User: The target is the J domain of mitochondrial protein import protein mas5 from Encephalitozoon cuniculi: GYYKVLELSPGASVAEVRKAYAKQQAKYHLDSPYMKNKLKNAASDEEREKIKKECGEMSARLNSAKSVLFDEKKKKEYDSGM

The starting nanobody, numbered sequentially rather than by an antibody scheme, is: QVQLVESGGGLVQPRGSLRLSCAASGFTFSEHNMSWYRQAPGKEREMVSTILFDGDPINYSDSVKGRFTISRDNAKNTVYLHMNSLKPEDTAVYYCNALSFSRGPWGQGTQVTVSS

Modelled complex:
Amino acid sequence: GYYKVLELSPGASVAEVRKAYAKQQAKYHLDSPYMKNKLKNAASDEEREKIKKECGEMSARLNSAKSVLFDEKKKKEYDSGM
Amino acid sequence: QVQLVESGGGLVQPRGSLRLSCAASGFTFSEHNMSWYRQAPGKEREMVSTILFDGDPINYSDSVKGRFTISRDNAKNTVYLHMNSLKPEDTAVYYCNALSFSRGPWGQGTQVTVSS
Repeated sequence: GYYKVLELSPGASVAEVRKAYAKQQAKYHLDSPYMKNKLKNAASDEEREKIKKECGEMSARLNSAKSVLFDEKKKKEYDSGM
Repeated sequence: QVQLVESGGGLVQPRGSLRLSCAASGFTFSEHNMSWYRQAPGKEREMVSTILFDGDPINYSDSVKGRFTISRDNAKNTVYLHMNSLKPEDTAVYYCNALSFSRGPWGQGTQVTVSS
């Protein structure tokens, strides 16, 4: 679910969601120290491409979480359906 | 239109200091994480540091840790890079951007040259 990709407990506040999103966006950026280290340690070009693809998928999941959880009304609806 | 205008570069002696500024417009600056990047001749652009939307700095590259400080002023739509203890290997064009705009647009950058 959206809270899992943000590493938050379900029902966290919008302020907590915004901060968590900011941290995760920075972590899962290809130029970040986290991603640079993973790419540096890859054993092959195939592994590097897989890592880049997973980074893009994580970024897409983070953006989906943002689209729902940054809006108080959408968040309330999402949380009520949990 | 998104615009990013970098300034504050120049020629400086080793161990010197500079403060770079980046004026941003065309988007809601206070909602975006901002980064400084640099590109030396013949090298890929590299991320130097990131600051979160609310002012918490993160992600200093190992080569600049302890020497550079990123900051922002959301009321002025501006991000800064305070550079201390400069070395010849810091010579590059410096750019700012929001993390959401990793493919551009980019500003013209500001040249920092540290004499050897």

Model: All the structures and outcomes that follow are computer predictions, not measurements.

User: What does D56Q+S100Q do to the nanobody?

Model: It is predicted to be deleterious. In CDR2, D56 forms a salt bridge with target K19, whereas neutral Q56 finds no stable partner, and neighbouring D54 loses its bridge too. In CDR3, S100 hydrogen-bonds to target Q25, which the longer Q100 only grazes. Either substitution could be responsible, and the starting design remains the running best.

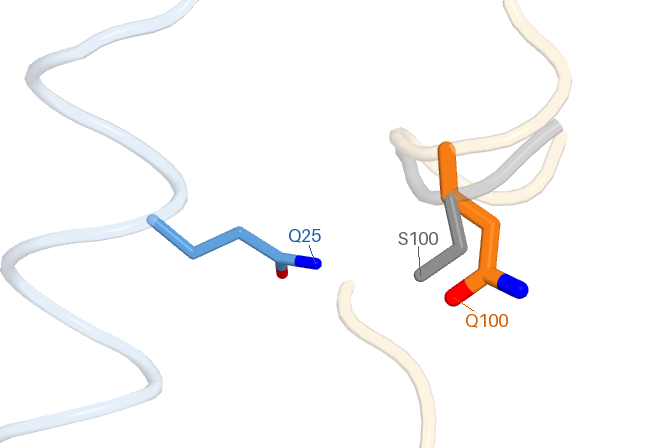
S100Q beside target Q25, with the old side chain in gray, the new one in orange and target residues in blue. Each close-up shows one of several predicted models, with close polar atoms joined by dashes; the text counts only contacts that most of the models share.

User: What about N33H, in CDR1?

Model: The modelled interaction gets much weaker. Binder N33 rests against target A22 and hydrogen-bonds to its backbone and to Q25. The histidine mutant has no reliable placement on the target, suggesting that a ring cannot reproduce the small amide's fit against this helix.

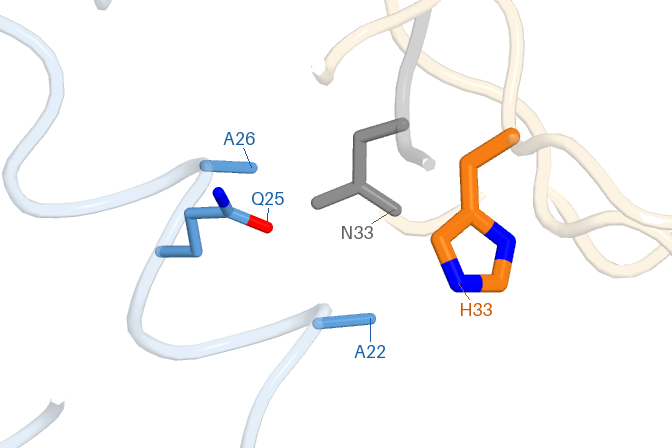
N33H with target A22, Q25 and A26.

User: How does N33V+F53K fare?

Model: It is expected to reduce affinity sharply, and no convincing complex emerges. Valine cannot make the side-chain hydrogen bonds of N33. In CDR2, F53 lies against target R18, K19 and A22, so lysine there would bring positive charge to an already positive patch. Both are plausible causes.

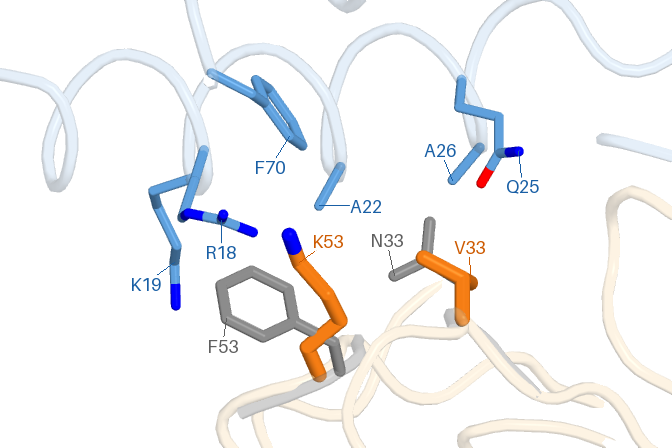
N33V+F53K overlaid on the earlier design's pose, near target R18, K19, A22 and Q25.

User: And D54Y, in CDR2?

Model: This is predicted to be neutral, so the running best is unchanged. D54 both touches target K19 and pairs with its charge. Tyrosine keeps only the packing, and the bridge from binder D56 also disappears. Perhaps the ring compensates, or these salt bridges contribute little overall.

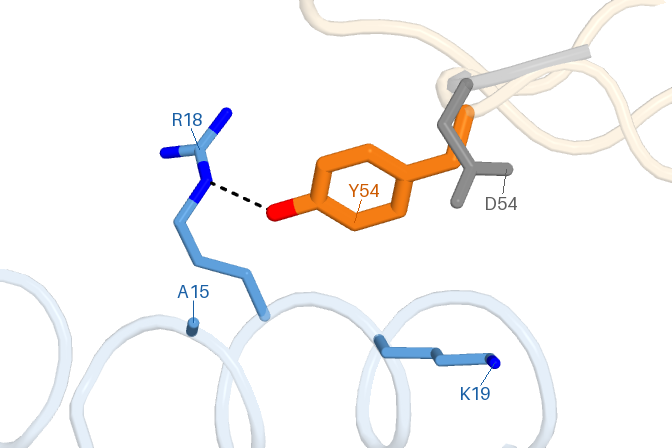
D54Y with target A15, R18 and K19.

User: What happens with I58L+L99E?

Model: The modelled interaction gets weaker. I58 in CDR2 sits against target A26, which leucine hardly reaches. L99 in CDR3 covers target Q25, A26 and H29, while glutamate makes no lasting contact. Binder Y37 gains a hydrogen bond to target D31, but N33 loses its bond to Q25. Poorer nonpolar packing around A26 is a likely cause, though the substitutions cannot be separated.

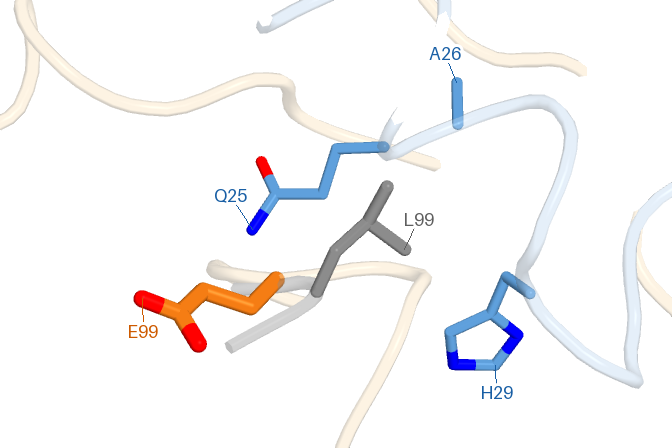
L99E with target Q25, A26 and H29.

User: What does N33F+F53W give?

Model: It is predicted to be strongly deleterious. Phenylalanine removes the amide that bonds to target A22 and Q25, and tryptophan enlarges the ring lying on R18, K19 and A22. Crowding around A22 is conceivable, but the mutant's placement is too uncertain to show it.

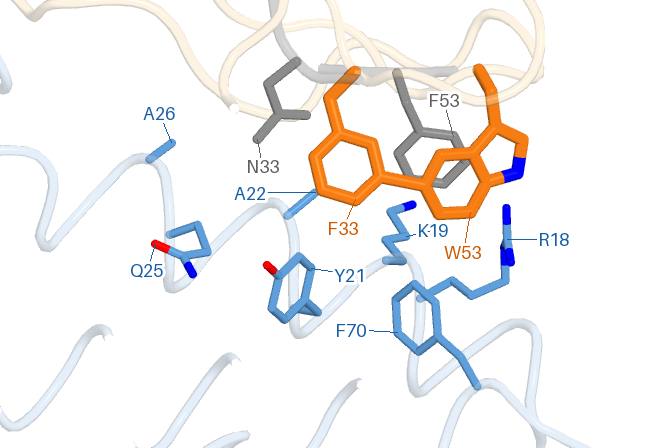
N33F+F53W with target residues including R18, K19, A22 and Q25.

User: How about F53Q+N59K?

Model: A large drop in affinity is expected. Q53 merely brushes target R18, giving up the ring's broad contact. N59 in CDR2 hydrogen-bonds to the backbone of target A26 and touches target P33, but K59 holds on to neither. Binder N33 also loses its contacts. New ones from framework Y37 to target H29, and from E44 to target K36, apparently do not compensate.

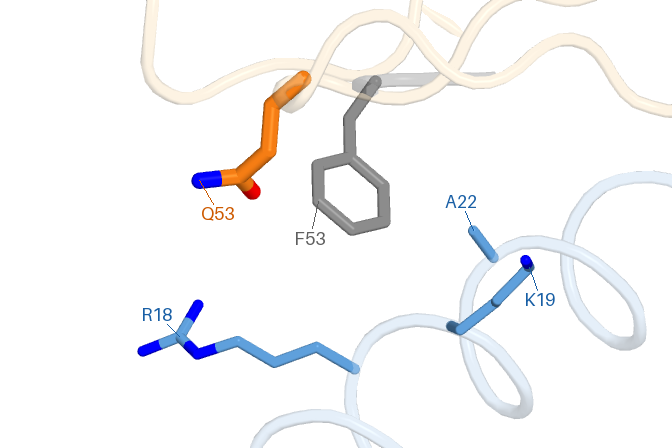
F53Q with target R18, K19 and A22.

User: What is the effect of F53D?

Model: The modelled interaction gets far weaker. Aspartate forms a salt bridge with target R18, but the ring's packing is gone, the nanobody shifts, and its N33 comes away from target A22. Framework E44 and R45 pick up bridges to target K36 and D31. The inference is that this patch, although positive, favors a ring against A22 and the hydrocarbon stems of R18 and K19 over an opposite charge.

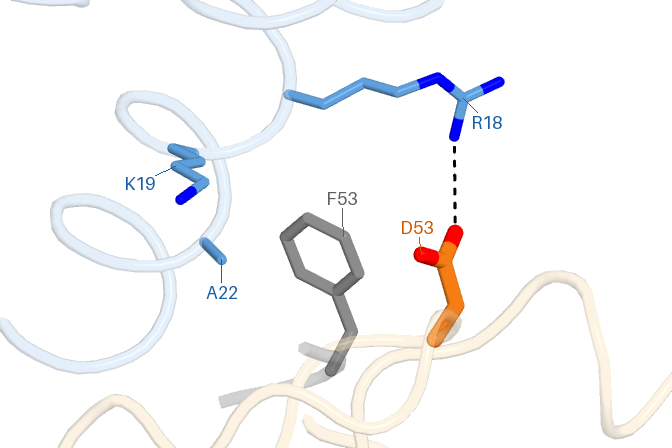
F53D with target R18, K19 and A22.

User: And D56E?

Model: It is predicted to be beneficial, and this mutant becomes the running best. Glutamate makes the same salt bridge with target K19 as aspartate does. Its extra methylene may allow a more comfortable geometry, but the contacts alone do not explain the gain.

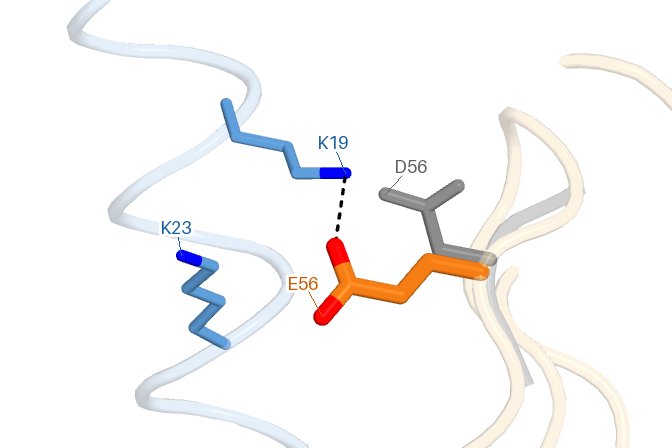
D56E with target K19 and K23.

User: What does N33F do on that background?

Model: It is expected to reduce affinity greatly, leaving no dependable pose. Phenylalanine at 33 is therefore sufficient for a large predicted loss without F53W. As with histidine, a ring probably fits poorly where the amide bonds to target A22 and Q25.

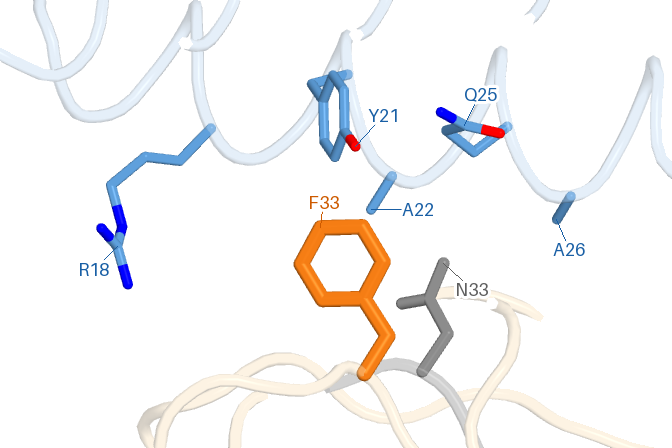
N33F with target residues including Y21, A22 and Q25.

User: How does S100D+S102T, in CDR3, turn out?

Model: It is expected to enhance affinity, and both substitutions join D56E in the running best. D100 preserves serine's hydrogen bond to target Q25. S102 scarcely meets target H29, whereas T102 hydrogen-bonds to it and packs against it, perhaps helped by the added methyl group. Framework Y37 also gains packing and a hydrogen bond with target D31. The gain belongs to the pair, since neither is tested alone.

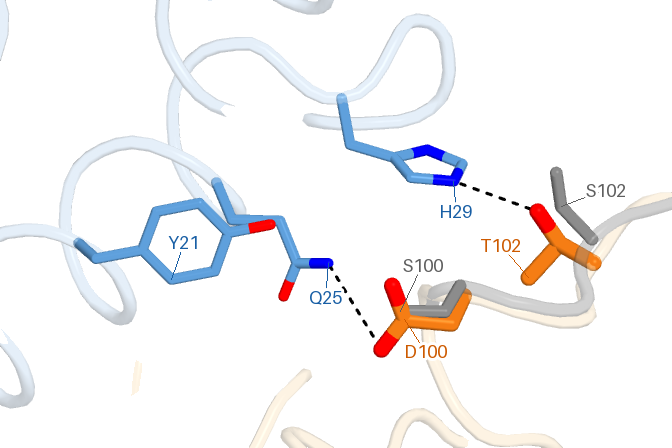
S100D+S102T with target Y21, Q25 and H29.

User: What about L99F?

Model: This is predicted to be highly deleterious. Phenylalanine touches the same target residues as leucine, Q25, A26 and H29, but binder T102 loses its hydrogen bond to H29. The larger, flat ring may disturb how CDR3 settles on the target, so hydrophobicity alone seems insufficient here.

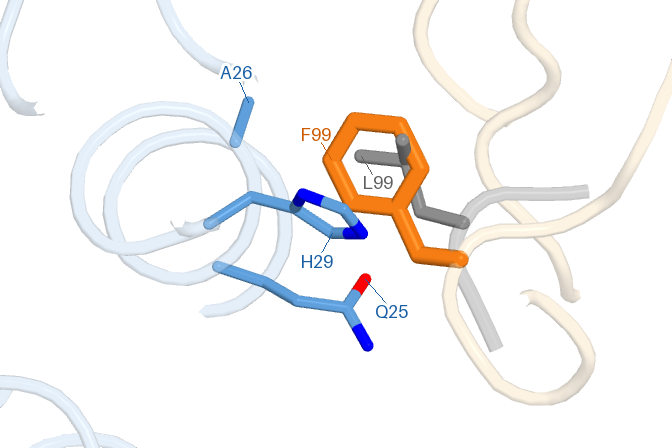
L99F with target Q25, A26 and H29.

User: What comes of N33W+R103V?

Model: The modelled interaction weakens greatly. W33 lies against target Y21, A22 and Q25 without asparagine's hydrogen bonds. Binder contacts slip elsewhere, including L52 with target A22, F53 with K19 and Y37 with D31, although new salt bridges reach target K23 and K36. Position 103 in CDR3 has no persistent contact before or after. That points to tryptophan as the likelier cause, without isolating it.

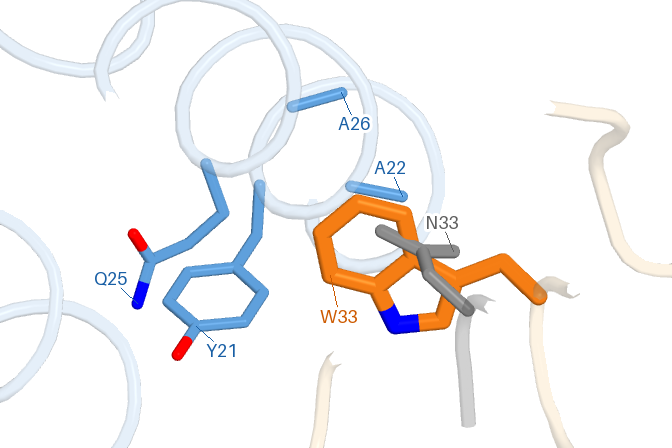
N33W with target Y21, A22, Q25 and A26.

User: And L99Q?

Model: It is expected to reduce affinity. Glutamine still lies against target A26 and H29 but loses leucine's contact with Q25. Together with the phenylalanine mutant, this suggests that the site prefers a side chain that is both nonpolar and leucine-shaped.

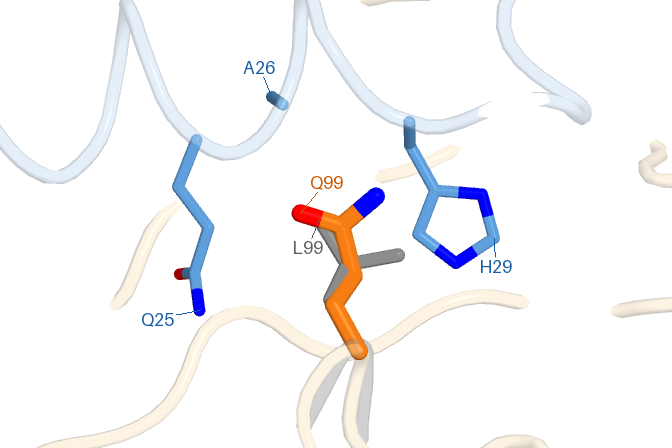
L99Q with target Q25, A26 and H29.

User: What does F53Y+L99Q do?

Model: It is predicted to be deleterious relative to the running best. Tyrosine retains phenylalanine's contacts with target R18, K19 and A22. Q99 again misses target Q25, and binder T102 loses its hydrogen bond to H29. L99Q is unfavorable by itself and could account for the result, so the effect of the added hydroxyl remains uncertain.

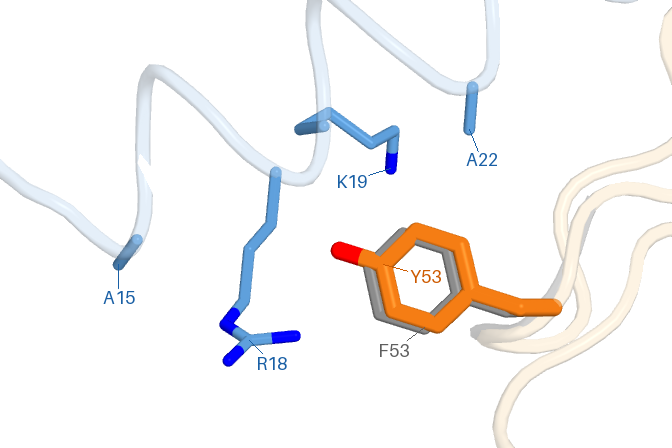
F53Y with target A15, R18, K19 and A22.

User: How does L52W+E56I fare?

Model: The modelled interaction becomes much weaker, and the mutant has no trustworthy pose. In CDR2, L52 sits against target A22, where tryptophan may be too bulky, and isoleucine cannot keep the salt bridge from E56 to target K19. Their separate effects are unknown.

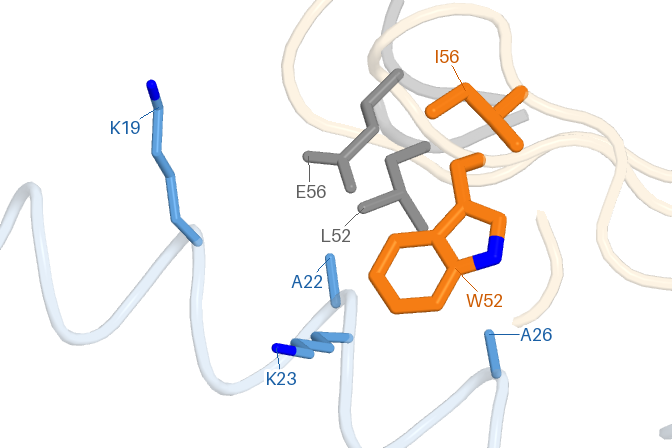
L52W+E56I with target K19, A22, K23 and A26.

User: Which design is best overall?

Model: The one carrying D56E+S100D+S102T. It is predicted to bind better than the starting nanobody, with a confidently modelled interface.

Its sequence is: QVQLVESGGGLVQPRGSLRLSCAASGFTFSEHNMSWYRQAPGKEREMVSTILFDGEPINYSDSVKGRFTISRDNAKNTVYLHMNSLKPEDTAVYYCNALDFTRGPWGQGTQVTVSS

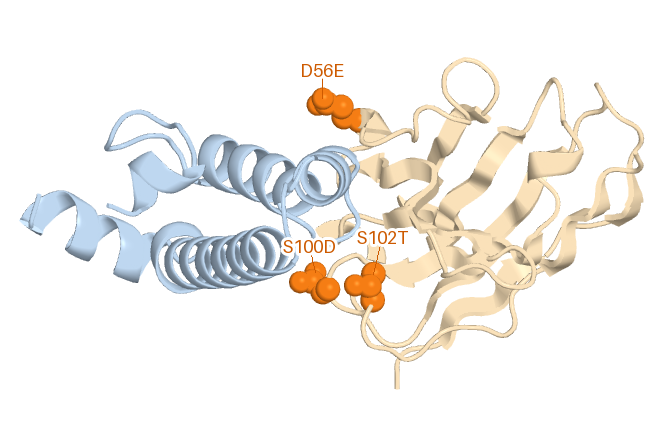
The final complex, with the target in pale blue, the binder in pale orange and the side chains that differ from the start as orange spheres.

User: What does this target want from a binder?

Model: The predictions favor a close fit along the target helix from R18 to A26, extending to H29, D31 and P33. Binder positions 33, 53 and 99 appear to carry the interface. They favor asparagine at 33, bonding to target A22 and Q25, phenylalanine at 53, lying across R18, K19 and A22, and leucine at 99, covering Q25, A26 and H29.

Around that core, glutamate is favored over aspartate at 56, facing target K19, while 54 tolerates tyrosine. D100 with T102 is favored for hydrogen bonding to target Q25 and H29, accompanied by framework Y37 at D31. Binder L52, I58 and N59 are reasonable to keep, though they are only changed in pairs.

The predictions argue against rings at 33, trading the ring at 53 for a charge, and polar or aromatic replacements at 99. Several mutants gain salt bridges and still fare much worse, so preserving the central packing and hydrogen bonds appears to matter more than adding charge pairs.